# Tuning a minibinder against a DUF4316 protein

Our target is a DUF4316 domain-containing protein from Oscillospiraceae.

Target sequence: MMQDVLERFFAAENNVYLILQLKDGPETADVRFEPFARLEQMGSAPNLDHYEAVYFANTPAYFYGMSNAEALEELYLTFNLKRPPDFRGHSLSVSDVVVLNREGQAGAFYVDRIGFKELPGFLEQMKEAARPQKSVAAQIKQAKEAAPKVKTKKHKERDAR

Starting binder, our first reference: SREERRRRAEELLARYDALFEYFKEEYKRSGGNDKELLDIASDIGSFLMFDYQPYIEDENYDLDYLEELVQDAERLKAAR

Here is the predicted structure of the unmutated complex.
Amino acid sequence: MMQDVLERFFAAENNVYLILQLKDGPETADVRFEPFARLEQMGSAPNLDHYEAVYFANTPAYFYGMSNAEALEELYLTFNLKRPPDFRGHSLSVSDVVVLNREGQAGAFYVDRIGFKELPGFLEQMKEAARPQKSVAAQIKQAKEAAPKVKTKKHKERDAR
Amino acid sequence: SREERRRRAEELLARYDALFEYFKEEYKRSGGNDKELLDIASDIGSFLMFDYQPYIEDENYDLDYLEELVQDAERLKAAR
């Protein structure tokens, strides 16, 4: 469930990143692969309800001290050279959203045709979605209609013994 | 020559960009439900976003490999 992933993301003690891709289907087909300027032309903005989480991981330690632009470029280089086998989505593309949470600072970034566009409104949607609802009855009702579960594949670590 | 290499690279990349647009439009026509078209379009689009300038500027990038990628995508298009 998206709420669980976002709660883990914002509560993480390590530096982490999250990759979101548009859900499949007719509600999102017209905006997939479209640059941010095209969304603006349509009078639209990225909407969290149209996205699913496809990858969640720690940022590598060598990212320390990088700007957000440098970190985003490094992530794109990494995924272009070798997509992790537990990555659930398609190749990183225009319309994806990469979210960083590093050194207590979070930012959401739209993958644009050239570079990245910061999405402060999308980040606020994520923060709101991470919070528990105030009404227990509303939570129970909505949980029965929640979007498909996002499974973060747990890595099988070989124990060094 | 370097000028001939640059012209070939530009031509191949232009063909690949046209293939990206074709597969993107086919994906949209499918109503966003064709995973094969999604994978093809995303792979080409990601390549163009990341590797366009190196193929233009760096003589160590192998244009025969780029041509193979373009031809593979052309074959996928022709098979439809």

Nothing here is measured by experiment: every structure and binding effect is a computational prediction.

## Lys28 to Ile, Lys35 to Tyr, Leu38 to Tyr

In the binder, Lys28 lies against the target's Asp30 and forms a salt bridge with Glu34. Lys35 has no steady partner, and Leu38 rests on the target's Arg32, Phe33 and His90.

This candidate is worth a look, because it is predicted to impair binding greatly. It cannot be placed reliably on the target. A ring at 38 may crowd that surface, but we cannot separate the substitutions.

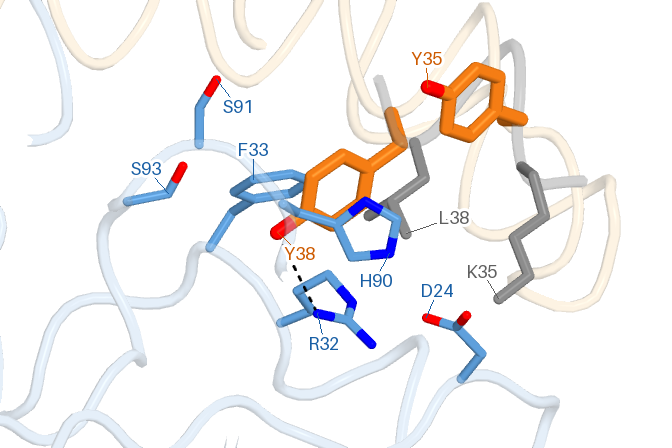
Leu38 to Tyr and Lys35 to Tyr, with old side chains gray, new ones orange, and target residues, including Arg32, Phe33 and His90, blue. Each close-up shows one of several predicted models, with close polar atoms joined by dashes; the description keeps to bonds found in a majority of the models.

## Gly32 to Pro, Lys35 to Glu

The binder's loop residue Gly32 makes a backbone hydrogen bond with the target's Gly25, while Lys35 has no lasting contact.

With these substitutions, the binder's predicted hold loosens sharply, and its position becomes uncertain. Proline lacks a backbone NH and restricts the chain, so it may disrupt the loop. Glu35 could also be repelled by this acidic region.

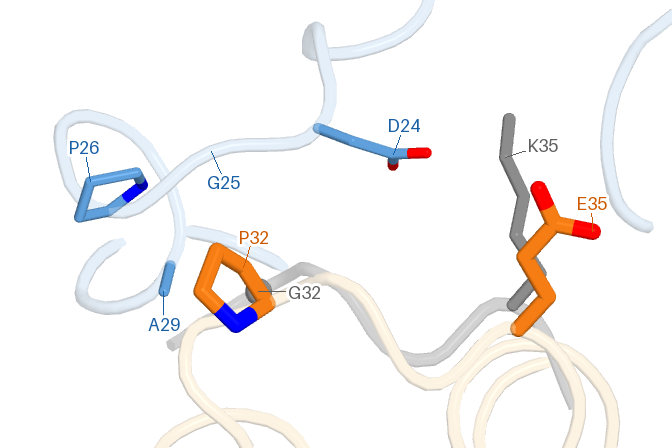
Gly32 to Pro and Lys35 to Glu, with target residues Asp24, Gly25 and Pro26.

## Lys24 to Tyr, Lys35 to Arg, Ser46 to Thr

The binder's Lys24 leans on the target's Phe33 and pairs with Glu34. Lys35 is unengaged, and Ser46 hydrogen-bonds to the backbone of target Leu92.

The computed call: far worse, with no trustworthy binding arrangement. Tyrosine cannot keep the salt bridge, and branched threonine suits helices poorly, so either might contribute.

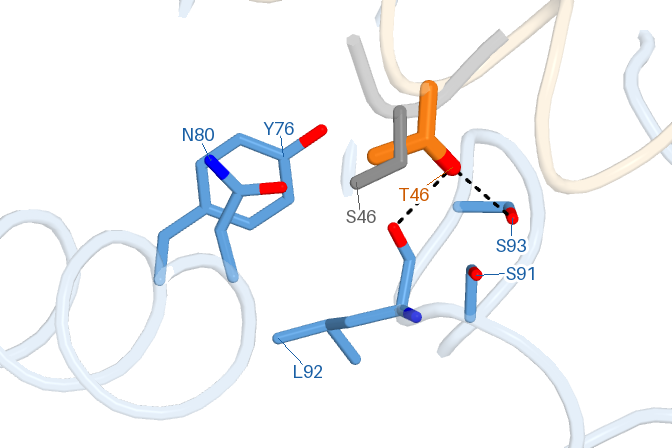
Ser46 to Thr, with target residues Tyr76, Asn80 and Leu92.

## Tyr27 to Glu, Asn33 to Ser, Ser42 to Trp

Here the binder's Tyr27 covers the target's Ala29 and Arg32, hydrogen-bonding to the latter. Asn33 grazes target Gly25 and Pro26, and Ser42 sits against target Phe33 and His90.

Judged against the reference, this candidate confers greatly diminished predicted binding. No dependable complex emerges. Tryptophan may be too large for serine's place, although the lost ring at 27 could matter too.

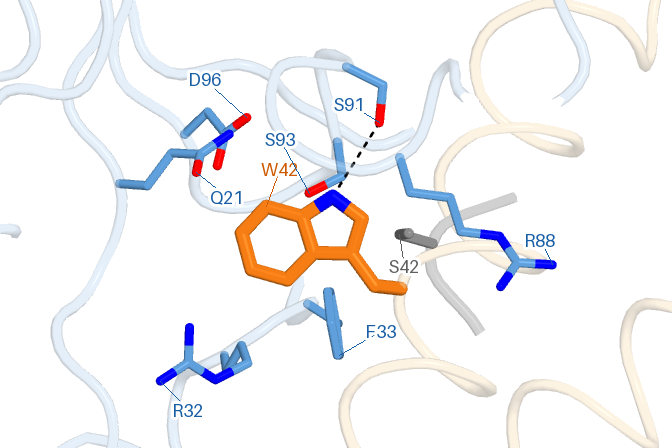
Ser42 to Trp, with target residues Arg32, Phe33 and Ser93.

## Ser42 to Ala, Gln53 to Met

Again we change the binder's Ser42, beside the target's Phe33 and His90, now along with Gln53, which has no steady contact.

This pair deserves a look, because it is predicted to improve binding, and it becomes the reference. Ala42 keeps both neighbors and adds a backbone hydrogen bond to target Ser93, while Met53 stays unengaged. A small, helix-friendly residue plausibly seats well here, though its effect is not isolated.

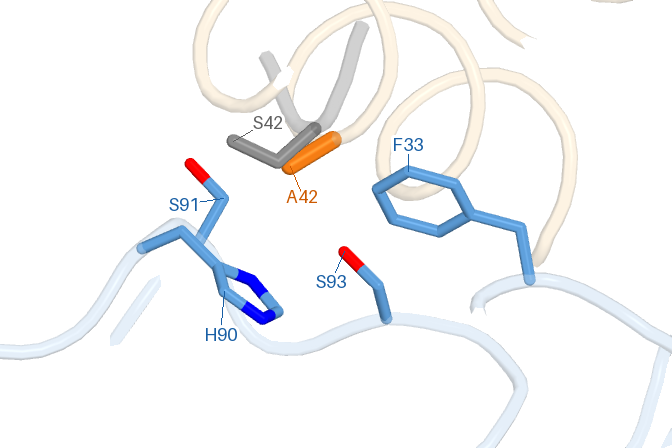
Ser42 to Ala, with target residues Phe33, His90 and Ser93.

## Asp17 to Glu, Ala42 to Phe, Asp43 to Leu

In this reference, the binder's Asp17 only brushes the target's Arg113. Ala42 meets target Phe33, His90 and Ser93, and Asp43 hydrogen-bonds to target Ser91.

With these changes, the modelled grip loosens greatly. Glu17 gains a salt bridge to Arg113 and Phe42 touches the same neighbors, but Leu43 loses its partner. The binder's hydrogen bonds from Gly32 and Ser46 also vanish, suggesting that the ring pushes the helix out of place.

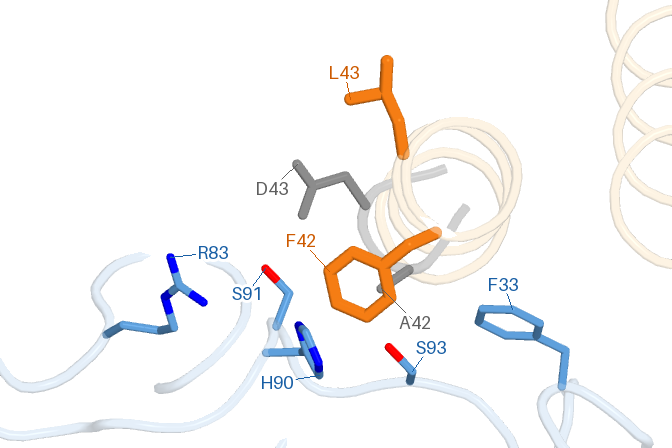
Ala42 to Phe and Asp43 to Leu, with target residues Phe33, His90 and Ser91.

## Tyr27 to Glu, Asn33 to His, Leu38 to Ala

The binder's Tyr27 and Leu38 share the target's Arg32, with Leu38 also reaching Phe33 and His90. Asn33 skims target Gly25 and Pro26.

The predicted verdict: far worse. Glu27 forms a salt bridge with Arg32 and His33 settles against Pro26, but Ala38 retains only Phe33. The new charge pair probably cannot repay the lost packing.

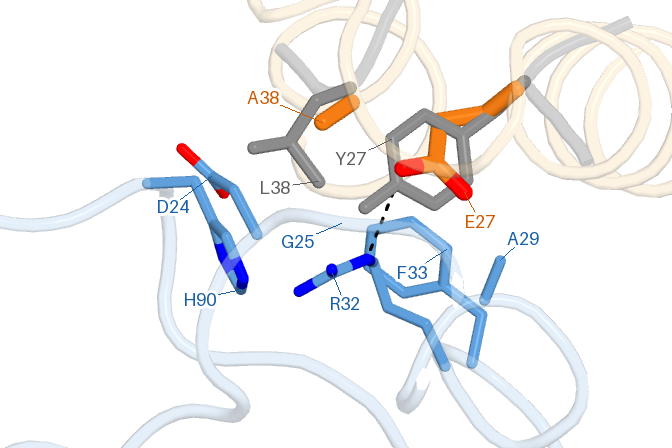
Tyr27 to Glu and Leu38 to Ala, with target residues Ala29, Arg32, Phe33 and His90.

## Ala42 to Leu, Ser46 to Met, Phe47 to Lys

The binder's Ala42 nestles by the target's Phe33, His90 and Ser93. Ser46 hydrogen-bonds to target Tyr76 and the Leu92 backbone, while Phe47 has no regular partner.

Against the reference, predicted binding is much diminished, and the placement is unreliable. Leucine may overfill position 42, and methionine gives up serine's hydrogen-bonding hydroxyl.

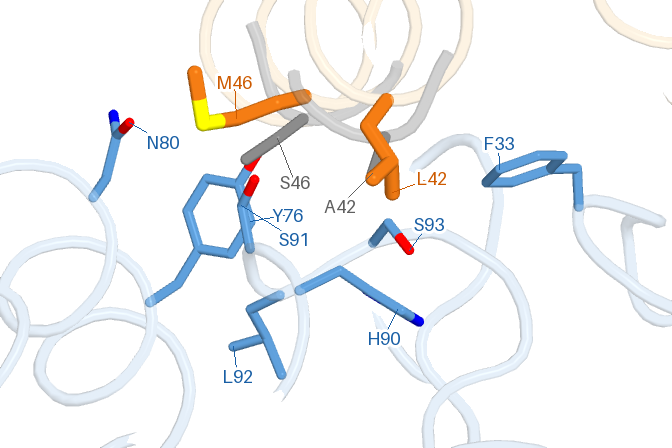
Ala42 to Leu and Ser46 to Met, with target residues Phe33, Tyr76 and Leu92.

## Asp43 to Gln, Leu48 to Lys, Met49 to His

The binder's Asp43 bonds to the target's Ser91, Leu48 makes no consistent contact, and Met49 lies on target Tyr76 and Val111.

This candidate merits attention, because it is predicted to impair binding. His49 meets target Tyr76, Gly115, Phe116 and the Asp112 backbone, but leaves Val111. Gln43 scarcely reaches Ser91, and Lys48 approaches the target's positive Arg113. Repulsion and the lost Ser91 bond may outweigh the gains.

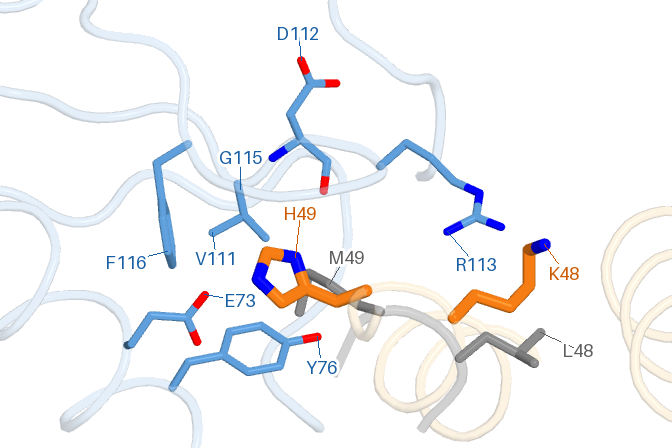
Met49 to His and Leu48 to Lys, with target residues Tyr76, Val111 and Arg113.

## Leu38 to Ile, Asp39 to Glu, Glu57 to Arg

The binder's Leu38 contacts the target's Arg32, Phe33 and His90. Asp39 just grazes His90, and Glu57 has no steady partner.

With this set, the predicted hold tightens, giving us a new reference. Ile38 keeps Arg32 and His90, Glu39 now rests against His90, and Arg57 stays unengaged. The binder's Lys35 also gains a salt bridge with target Asp24. Glutamate's extra reach may help, but the credit belongs to the set.

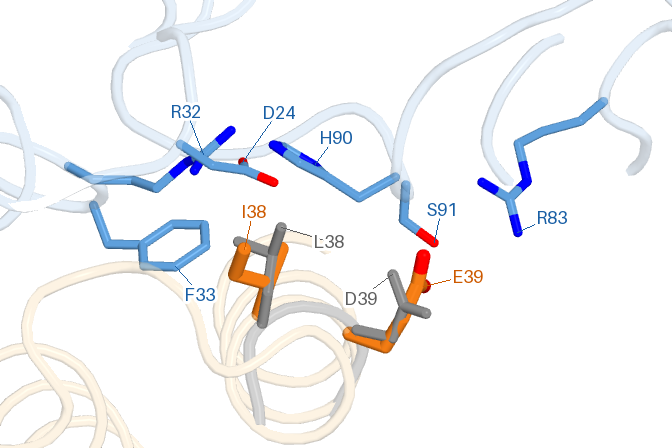
Leu38 to Ile and Asp39 to Glu, with target residues Asp24, Arg32 and His90.

## Asp17 to Gln, Tyr27 to Glu, Ser46 to His

Now the binder's Asp17 pairs with the target's Arg113, and Tyr27 covers target Ala29, Arg32 and Phe33. Ser46 hydrogen-bonds to target Asn80, Leu92 and Ser93.

The computed call: far worse. His46 keeps the Asn80 and Leu92 bonds and adds packing, but Gln17 loses Arg113 and Glu27 keeps only Arg32, through a salt bridge. Those losses may matter more than the size of residue 46.

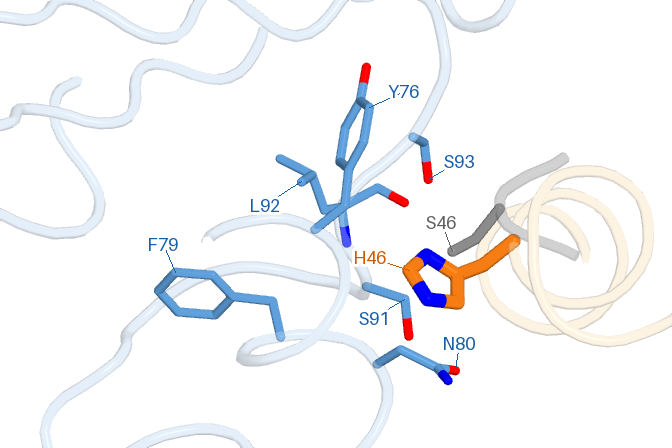
Ser46 to His, with target residues Asn80, Ser91 and Leu92.

## Lys24 to Phe, Ile38 to Phe, Gly45 to Asp

The binder's Lys24 contacts the target's Phe33 and pairs with Glu34. Ile38 meets target Arg32 and His90, and Gly45 lightly touches target Ser93 and Val94.

Compared with the reference, this candidate confers far weaker predicted binding, without a credible docking position. Losing the salt bridge, crowding position 38 and burying a charge at 45 are all possible causes.

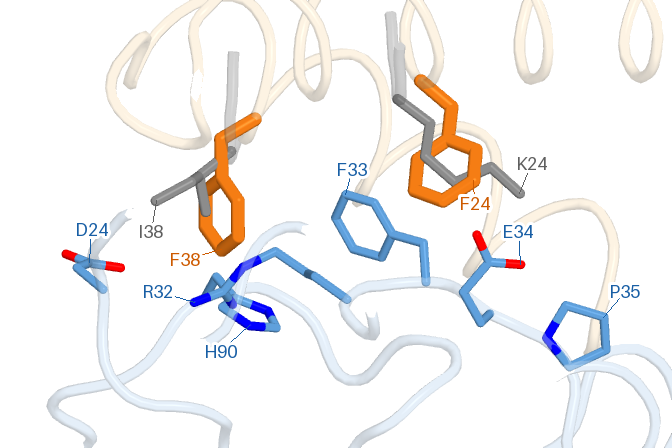
Lys24 to Phe and Ile38 to Phe, with target residues Arg32, Phe33, Glu34 and His90.

## Ala42 to Tyr, Tyr52 to Trp

The binder's Ala42 adjoins the target's Phe33, His90 and Ser93, while Tyr52 glances off target Arg113.

This pair is worth examining, because it is predicted to impair binding severely. Tyr42 reaches widely, hydrogen-bonding to target Arg32 and Asp96, while Trp52 has no stable contact. Yet the binder's Lys35 loses its bridge to Asp24, and Ser46 its bond to Leu92. A bulky residue can apparently collect contacts while unseating its neighbors.

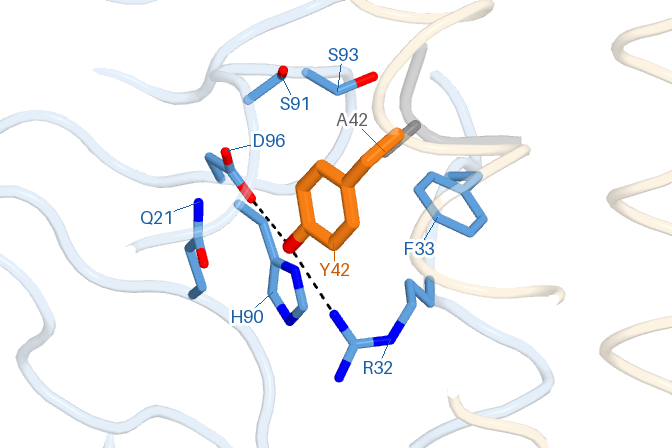
Ala42 to Tyr, with target residues Arg32, Phe33 and Asp96.

## Tyr27 to His, Lys28 to Leu, Ser46 to Gln

The binder's Tyr27 spans the target's Ala29, Arg32 and Phe33, and Lys28 touches target Asp30 and pairs with Glu34. Ser46 bonds to target Asn80, Leu92 and Ser93.

With these substitutions, the modelled hold tightens, and we carry them forward. His27 keeps Ala29 and Arg32, and Leu28 lies on Ala29 and Asp30, giving up the salt bridge. Gln46 keeps the Leu92 and Ser93 bonds, adds a backbone hydrogen bond with target Tyr76, and fits against Tyr76, Asn80, Ser91 and Leu92. Its long, polar side chain may both fill space and bond, though no substitution is tested alone.

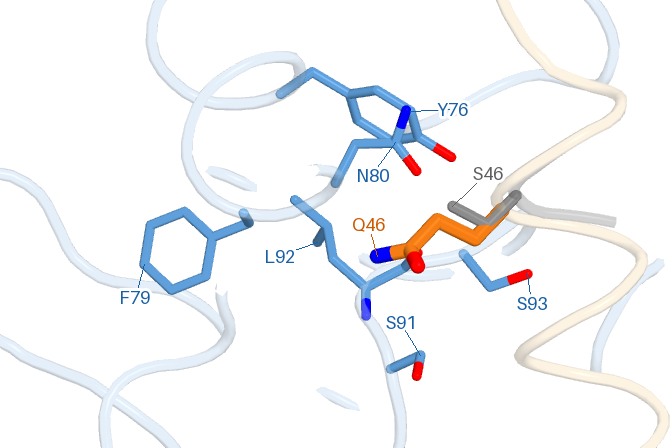
Ser46 to Gln, with target residues Tyr76, Asn80, Ser91 and Leu92.

## His27 to Tyr, Gly45 to Ala, Glu59 to Arg

The binder's His27 rests on the target's Ala29 and Arg32. Gly45 brushes target Tyr76, Ser93 and Val94, and Glu59 has no steady contact.

The predicted verdict: worse. Tyr27 regains target Phe33 and its Arg32 hydrogen bond, Ala45 makes only faint contact, and Arg59 stays unengaged. However, the binder's Phe20 loses target Val94, and Ala42 its bond to Ser93. Even a methyl at 45 may be too much, though the contacts do not settle this.

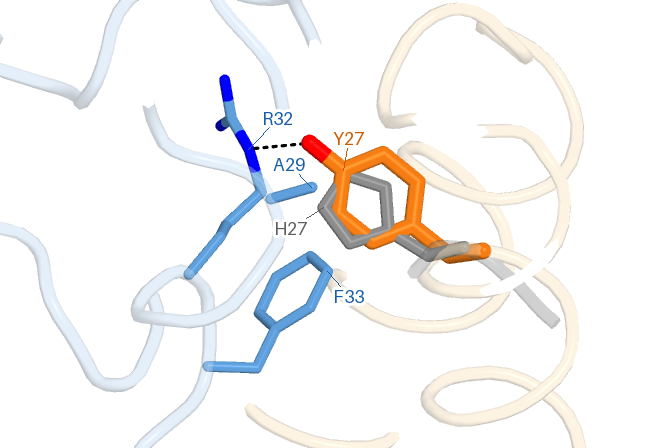
His27 to Tyr, with target residues Ala29, Arg32 and Phe33.

## What this target wants

The best design is the candidate that introduces His27, Leu28 and Gln46. It also inherits Ile38, Glu39, Ala42, Met53 and Arg57. It is predicted to bind far better than the start, with a confidently modelled interface.

Final sequence: SREERRRRAEELLARYDALFEYFKEEHLRSGGNDKELIEIAADIGQFLMFDYMPYIRDENYDLDYLEELVQDAERLKAAR

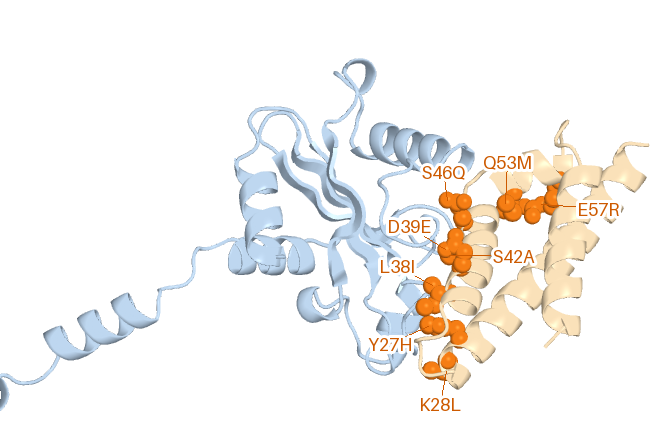
The whole final complex, with the target pale blue, the binder pale orange and side chains that differ from the start as orange spheres.

The predictions favor surrounding the target's Phe33 with the binder's Phe20, Lys24, Ala41 and Ala42. Near the target's Ala29 and Arg32, they favor histidine at 27, leucine at 28 and a medium aliphatic residue at 38, with Gly32 bonding to target Gly25. Around the target's Tyr76, they favor polar Gln46 and nonpolar Met49 and Phe50.

They also favor complementary polar partners: binder Asp17 with target Arg113, Lys24 with Glu34, Lys35 with Asp24, Glu39 with Arg83, and Asp43 with Ser91.

They disfavor bulk at binder position 42, replacing Gly32 or Gly45, rings at 24 or 38, glutamate at 27, and lysine at 48. Because substitutions always come in groups, these are inferences, best supported where the pattern repeats, as with keeping position 42 small.